# Side-chain replacements in a minibinder against an ArsR/SmtB transcription factor

The target was an ArsR/SmtB family transcription factor from Hyphomicrobiales, possibly a single domain of it.

Target sequence: MANETSPTPKQDVDGAVAIFTALADPARLRLLVHMARGEAAVSDLAVATGGRLTTVSARLRVLLSARLVARRRDGRSVLYRLADAHVLMLVSNALDHARETRRP

The binder had 85 residues and approached the target with two helices.

Starting binder: SSENKKKLKKLKKQLKQAKENYKKYQRKLKKAKRELKEEKASEDGDEEEAEDLQIMIDIYKRVLKAFREMIKELKRQIKEVEKEA

In silico complex, binder last:
Amino acid sequence: MANETSPTPKQDVDGAVAIFTALADPARLRLLVHMARGEAAVSDLAVATGGRLTTVSARLRVLLSARLVARRRDGRSVLYRLADAHVLMLVSNALDHARETRRP
Amino acid sequence: SSENKKKLKKLKKQLKQAKENYKKYQRKLKKAKRELKEEKASEDGDEEEAEDLQIMIDIYKRVLKAFREMIKELKRQIKEVEKEA
């Protein structure tokens, strides 16, 4: 450890690192952007991203573990969504910033 | 009690922040809808820009729904804590 501890609580920094680590994959981020528009089943996400069901399921498992997404049963389907309002804001802010830097 | 006062202060702060976020996203949604209307009305309208705007509109609507629900729940919790005093 080269650095002294930050004035920011260590547990909060570790939590933030886990979030950014889960987001550091373009495929996972694209799933989050899709789910930010509304709930989706794994099959819907596979079609939207051009991925196999097993690959999409594995990516969702990472996002579930990071608490970035939640799921609920809707009849025979399982629907995935962004976990809460703050995760929705996180995705929105990232997209807003990317749009701002793209526009002349 | 002291614990109830501390809990109430935290809940009221969360409510204030949720309301501020709600208003912010109302403005974002209104702006994005206006921009989409202008893009679709233009003879040189960019289909990709219109699609990007629709994605953002969908997202802003979801943010607003989530904060509306959070505001409702926070108000309920504040009322309960005030009754316990």
């Amino acid at each position: 450890m080269a650095n002294e501890t930050s004035p920011t609580p260590k547990q909060d920094v570790d939590g933030a690192v886990a979030i950014f680590t889960a987001l550091a994959d373009p495929a996972r981020l694209r799933l989050l952007v899709h789910m930010a528009r509304g709930e989706a089943a794994v099959s819907d996400l596979a079609v939207a991203t051009g991925g196999r069901l097993t690959t999409v399921s594995a990516r969702l498992r990472v996002l579930l573990s990071a608490r970035l997404v939640a799921r609920r049963r809707d009849g025979r389907s399982v629907l995935y969504r962004l976990a809460d309002a703050h995760v929705l804001m996180l995705v929105s802010n990232a997209l807003d910033h990317a749009r701002e830097t793209r526009r002349p | 009690s002291s614990e109830n006062k501390k809990k109430l202060k935290k809940l009221k702060k969360q409510l204030k922040q949720a309301k501020e976020n709600y208003k912010k996203y109302q403005r974002k949604l209104k702006k994005a809808k206006r921009e989409l209307k202008e893009e679709k009305a233009s003879e040189d309208g960019d289909e990709e820009e219109a699609e990007d705007l629709q994605i953002m509109i969908d997202i802003y609507k979801r943010v607003l729904k989530a904060f509306r629900e959070m505001i409702k729940e926070l108000k309920r919790q504040i009322k309960e804590v005030e009754k316990e005093a």

The largely helical site included nonpolar target residues (V33, A36, A85, L88, M89, L95), polar S92, acidic D96 and E100, and basic R37, R99, R102 and R103. All structures and binding outcomes were computed, and none was tested experimentally. Each round compared a binder variant with the parent sequence, the best design up to that point.

## Round 1: Y60K and F67Y

Put simply, Y60K and F67Y were predicted to make the binder stick more tightly. On the second helix, K60 turned a hydrogen bond with target D96 into a salt bridge, an attraction between opposite charges. Y67 kept target M89 but left A85. Elsewhere, binder R62 gained a hydrogen bond to the target's A36 backbone, while N21 and Y25 lost their packing against target M89. Neither replacement could take sole credit, and both were carried forward.

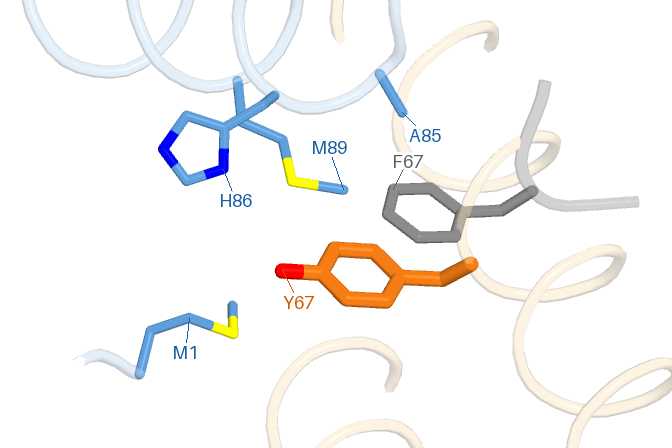
F67Y near target A85, H86 and M89, with the old side chain gray, the new one orange and target residues blue. Dashes in these pictures mark polar contacts in a single prediction; the discussion ignores those that don't recur across predictions.

## Round 2: K28L

The K28L variant engaged the modelled target less strongly than the parent sequence did. Lysine on the first helix had formed a salt bridge with target D96, whereas uncharged leucine only grazed it. Losing that charge pair probably explained the decline, and K28 stayed.

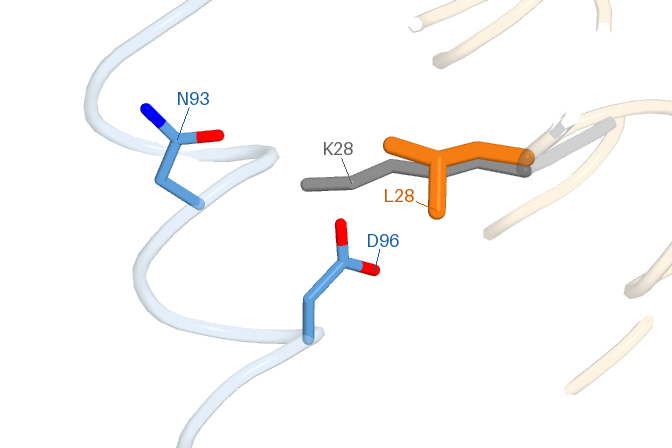
K28L beside target N93 and D96.

## Round 3: K7R and E84L

The binder with K7R and E84L was expected to bind about as avidly as the parent sequence. Both positions lay near the chain ends and made no lasting target contact before or after. Neither replacement was kept.

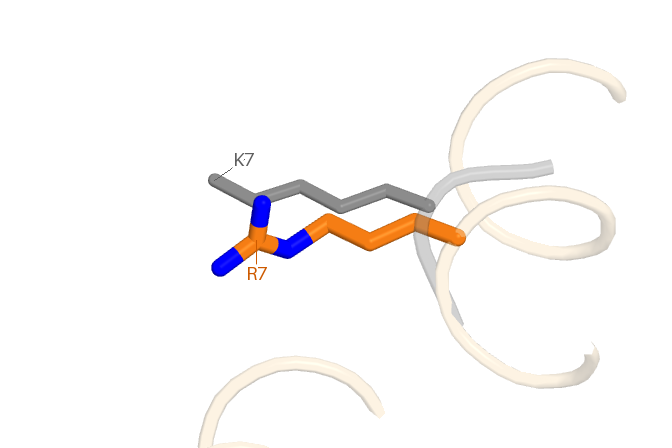
K7R, with no target residue close enough to draw.

## Round 4: I59L

Carrying I59L, the binder fell far short of the parent sequence in predicted binding. Isoleucine on the second helix had rested against target A36 and S92. Leucine also reached target L88 and V91, but binder R62 lost its packing against target R37. The two side chains are isomers, so shape seemed to matter more than extra contact. I59 remained.

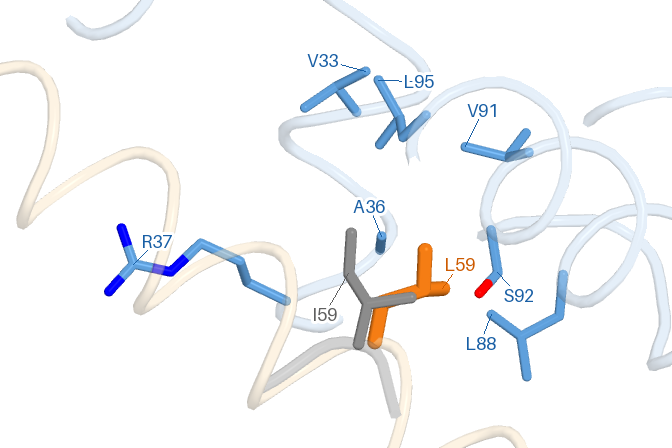
I59L among target A36, L88, V91 and S92.

## Round 5: D44N

With D44N, binding was expected to stay level with the parent sequence, which was retained. Neither side chain at this loop position held a target contact. A salt bridge from binder E35 to target R103 disappeared, suggesting that it was dispensable.

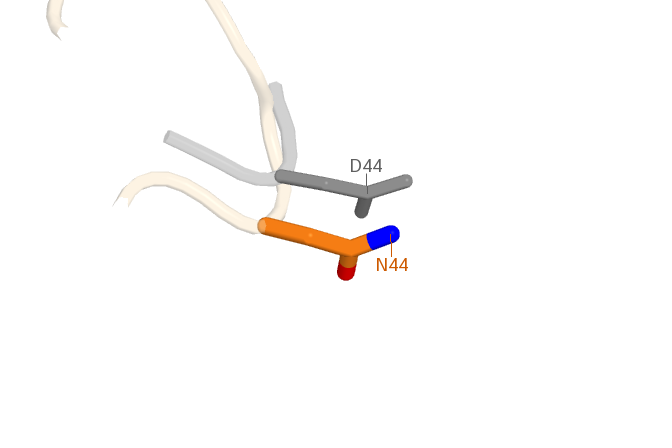
D44N, with no target residue within drawing range.

## Round 6: K28E and R62E

Together, K28E and R62E loosened the binder's predicted hold and were discarded. E28 lost the salt bridge to target D96, as expected of an acid facing an acid. On the second helix, E62 lay against target R37 and L88 but lacked arginine's hydrogen bond to the A36 backbone. Either loss could have contributed.

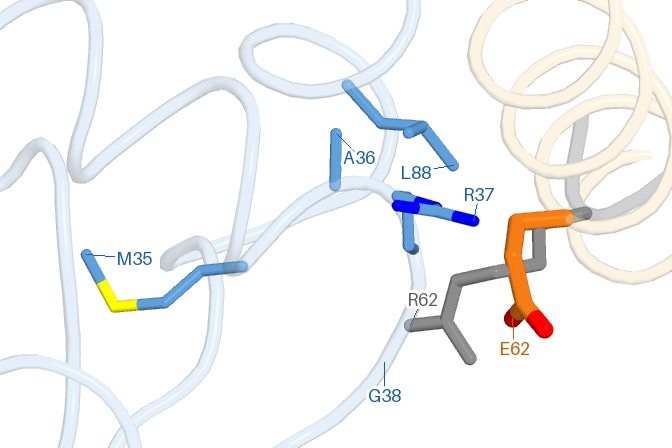
R62E near target A36, R37 and L88.

## Round 7: E35L and A50M

The variant with E35L and A50M engaged the modelled target about as strongly as the parent sequence did. Leucine on the first helix gave up salt bridges to target R99 and R103, while position 50 remained out of contact. Binder K60 gained a hydrogen bond to target S92, possibly compensating. The pair was not adopted.

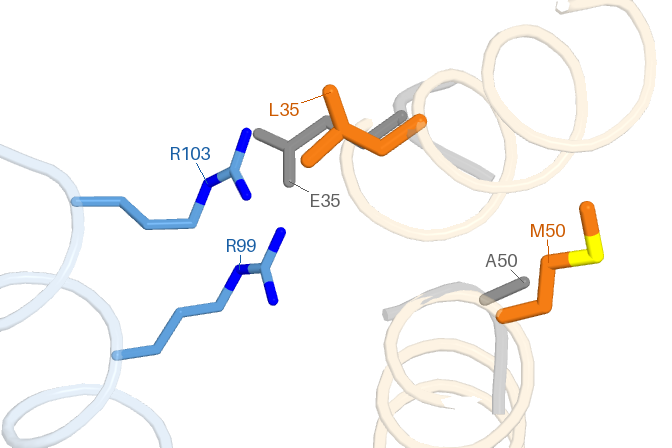
E35L and A50M, shown with target R99 and R103.

## Round 8: K28P and Y67F

With K28P and Y67F, the binder was expected to bind less avidly than the parent sequence. F67 added target A85 and H86 to its M89 contact, but P28 abandoned target D96. Proline also tends to disrupt helices. The result agreed with the other losses of K28, although it did not isolate either replacement. Both were dropped.

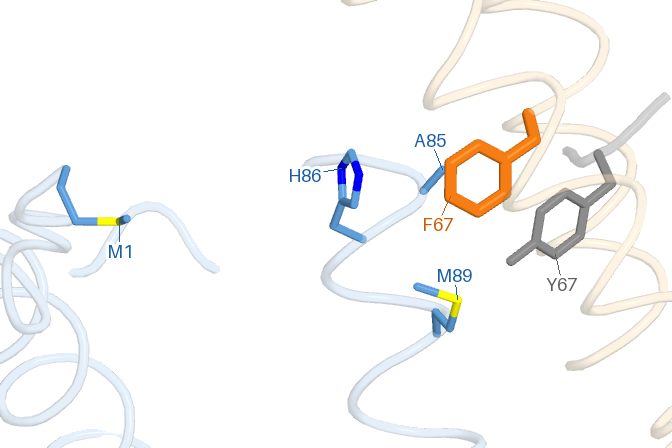
Y67F beside target A85, H86 and M89.

## Round 9: Y25F and K60L

The binder carrying Y25F and K60L performed far below the parent sequence in predicted binding. The replacements removed the first-helix hydroxyl that had bonded to target N93 and the charge that had paired with target D96. No reliable bound arrangement emerged, so new contacts could not be assigned, and both were rejected.

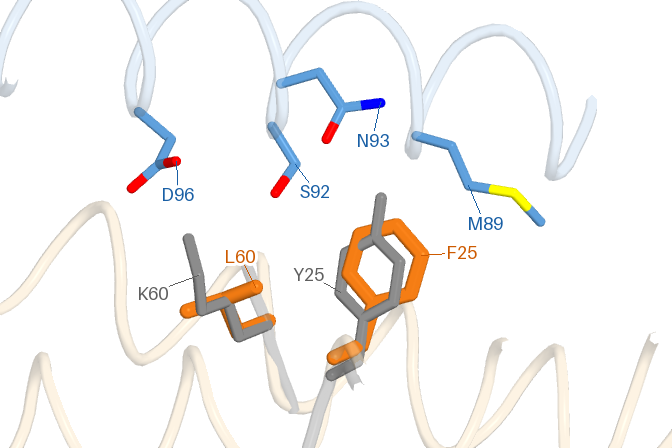
Y25F and K60L, shown with target S92, N93 and D96.

## Round 10: V63F

Once V63F was introduced, predicted binding fell sharply. Valine on the second helix had sat against target L88, and phenylalanine touched M89 as well. The ring may have been too bulky for the space between the helices, so V63 stayed.

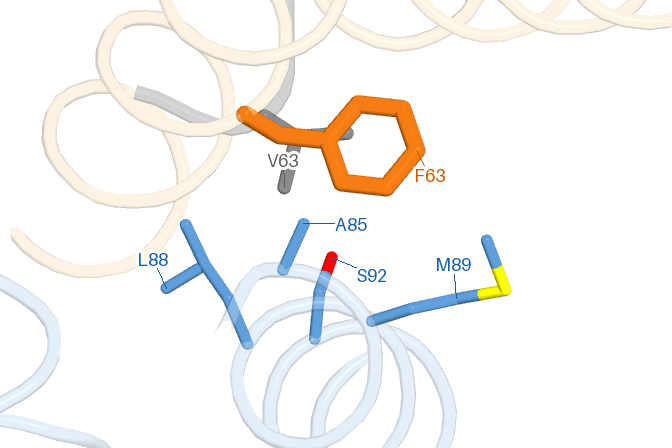
V63F near target L88 and M89.

## Round 11: R62L

R62L made the binder stick far less tightly in the prediction, leaving its placement uncertain. Arginine had lain against target R37 and donated a hydrogen bond to the A36 backbone. A leucine side chain cannot donate one, which plausibly accounted for the loss. R62 was retained.

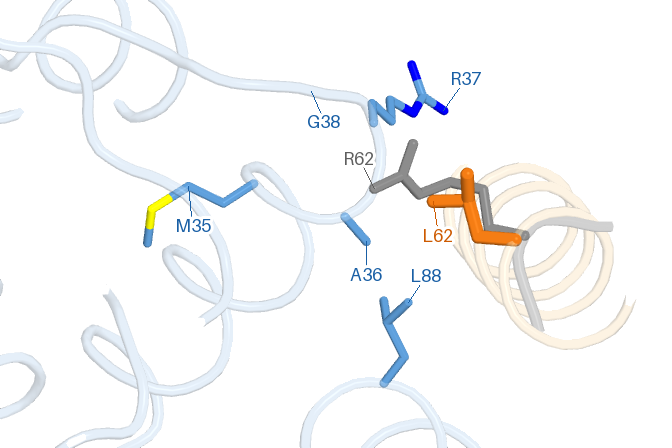
R62L beside target A36, R37 and G38.

## Round 12: Y25N

The Y25N variant engaged the modelled target more strongly than the parent sequence did, and took its place. Asparagine lost tyrosine's hydrogen bond to target N93 and only brushed S92 and D96. However, binder K28 gained a salt bridge to target E100, and K60 a hydrogen bond to target S92. Removing the ring may have let these lysines settle better.

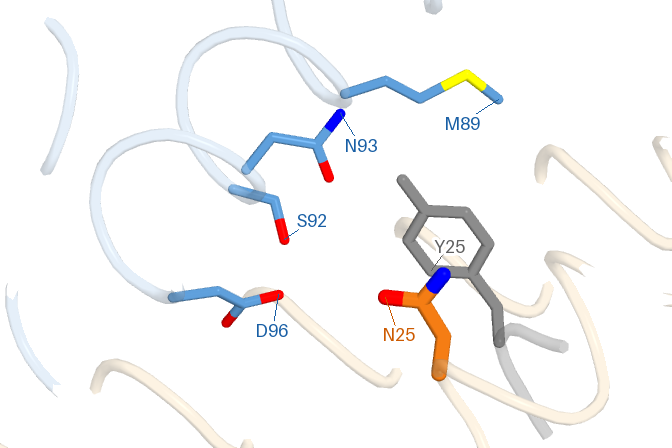
Y25N near target S92, N93 and D96.

## Round 13: E49D and I59N

The binder with E49D and I59N was expected to bind far less avidly than the parent sequence, and no dependable complex emerged. E49D shortened a second-helix acid that had reached target R99, R102 and R103. I59N put a polar amide where isoleucine had fitted against target A36 and S92. Their effects could not be separated, and neither was kept.

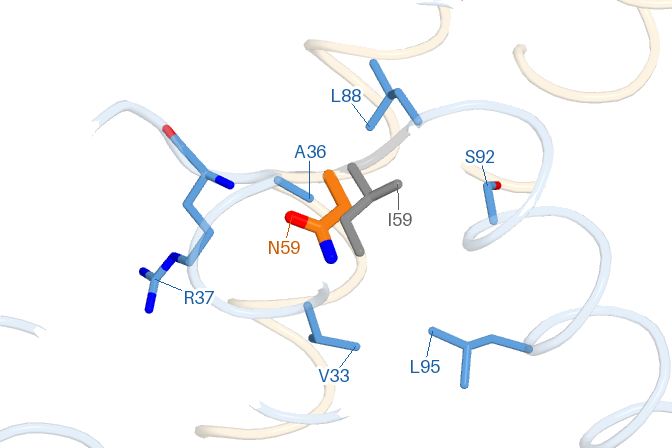
I59N among target A36, L88 and S92.

## Round 14: D52E and R62Q

Carrying D52E and R62Q, the binder roughly matched the parent sequence in predicted binding. The longer E52, on the second helix, reached target R102 where aspartate had held no contact. Q62 lay against target R37 and L88, hydrogen bonding to the backbone of R37 instead of A36. Binder E51 lost its salt bridge to target R37. A neutral donor thus seemed tolerable at position 62, at least alongside E52, but the parent sequence stood.

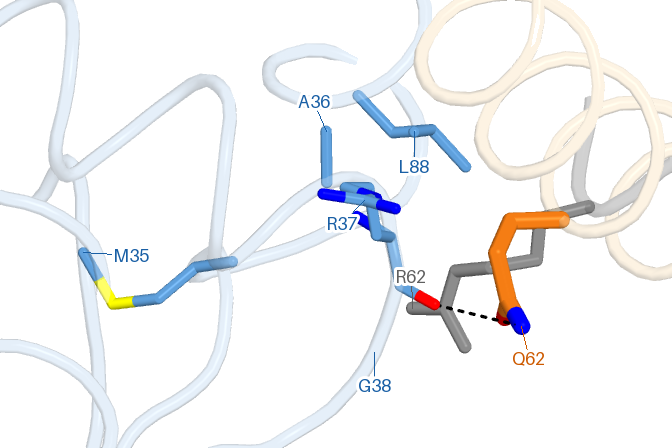
R62Q near target A36, R37 and L88.

## Round 15: M56R

With M56R, binding was expected to remain level, so methionine stayed. Arginine on the second helix preserved the packing against target R99, adding a hydrogen bond to the L95 backbone and a salt bridge to D96. Repulsion from the nearby R99 charge may have offset those gains.

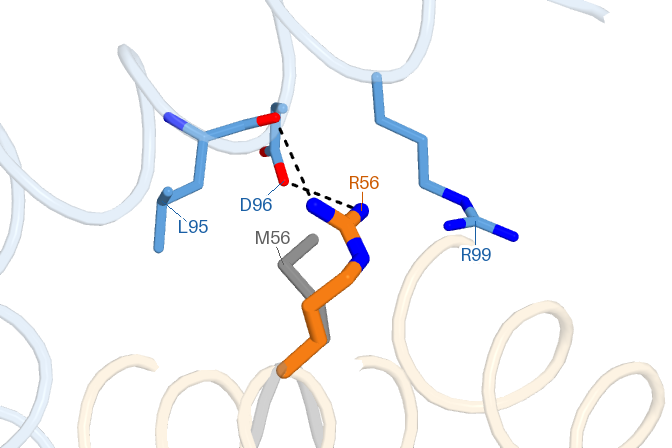
M56R beside target L95, D96 and R99.

## Round 16: E35W and I59M

E35W and I59M greatly weakened the binder's predicted hold and were discarded. W35 traded a salt bridge with target R99 for packing against R99 and R103. M59 kept target A36 and S92 while extending to V33 and L95. Given the earlier result with I59L, poor fit at position 59 was a reasonable suspect, though tryptophan could also have contributed.

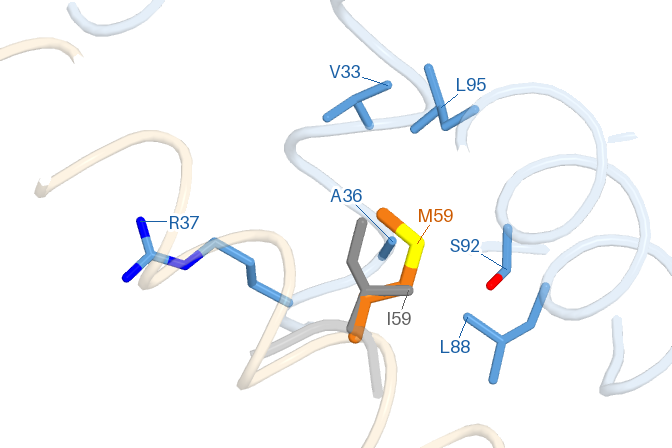
I59M among target V33, A36, S92 and L95.

## Round 17: A32F and M56R

The variant with A32F and M56R engaged the modelled target more strongly than the parent sequence did, and both were carried forward. Alanine on the first helix had made no contact, but F32 lay against target R99. Aromatic rings suit arginine's flat, charged end. R56 touched target L95 and R99 and bonded to the L95 backbone, despite the nearby positive charges of R99 and R102. Binder D52 also gained a salt bridge to target R99. Since M56R alone had been neutral, the gain pointed to F32, at least in this combination.

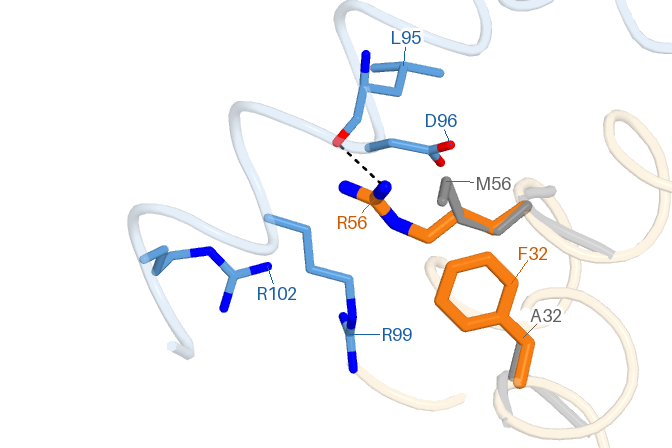
M56R and A32F, shown with target L95, D96, R99 and R102.

## Round 18: R56Y and R62N

With R56Y and R62N, the binder was expected to bind less avidly than the parent sequence. Y56 kept the packing against target L95 and R99 but lost the backbone hydrogen bond, and binder D52 lost its bridge to target R99. N62 bonded to the target backbone at A36 and R37 but no longer lay against R37. The cost could not be apportioned, and neither was adopted.

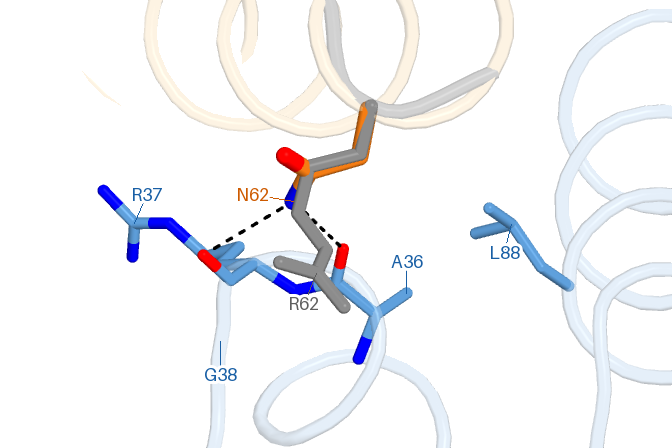
R62N near target A36, R37 and G38.

## Round 19: R56K

Carrying R56K, the binder fell far below the parent sequence in predicted binding and was rejected. Lysine still touched target L95 and R99 but lacked the backbone hydrogen bond. Methionine had managed without that bond, so the likelier problem was a positive charge beside target R99 with no bond to compensate.

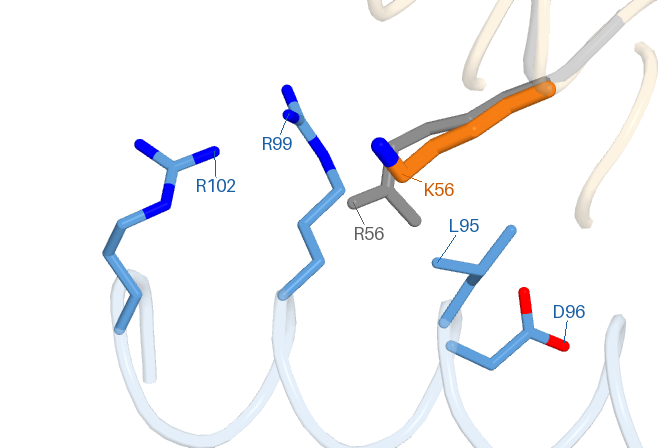
R56K beside target L95, R99 and R102.

## The resulting design

The best design came from round 17 and carried Y25N, A32F, M56R, Y60K and F67Y. Its interface was modelled with confidence, and its predicted binding far exceeded that of the starting binder.

Final binder: SSENKKKLKKLKKQLKQAKENYKKNQRKLKKFKRELKEEKASEDGDEEEAEDLQIRIDIKKRVLKAYREMIKELKRQIKEVEKEA

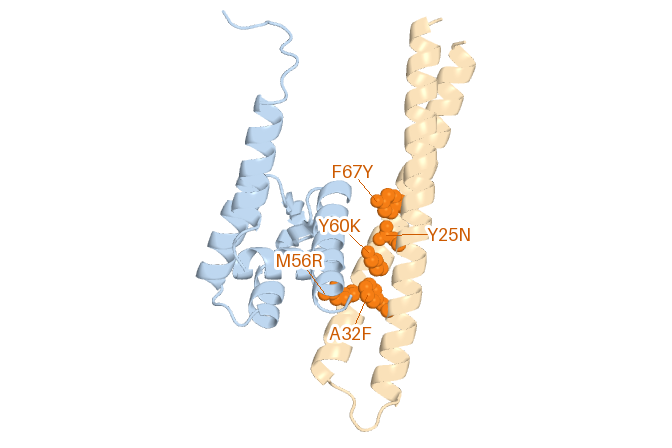
The final complex, with the target pale blue, the binder pale orange and side chains differing from the start as orange spheres.

## What the predictions favored

At the nonpolar center, the predictions favored binder I59 against target A36 and S92, and compact V63 against target L88. Every variant altering either fared far worse, even when it touched more of the target. Binder Y67 and M70 covered target M89.

Around target D96, the predictions favored lysines at binder positions 28 and 60, with small, polar asparagine at 25. Near target A36 and R37, they favored a long hydrogen-bond donor at position 62, either arginine or, alongside E52, glutamine. Target R99 was best met by aromatic F32 together with R56, with binder acids nearby.

The predictions argued against removing the K28 charge, reshaping I59, putting a bulky ring at 63, and placing leucine at 62 or lysine at 56.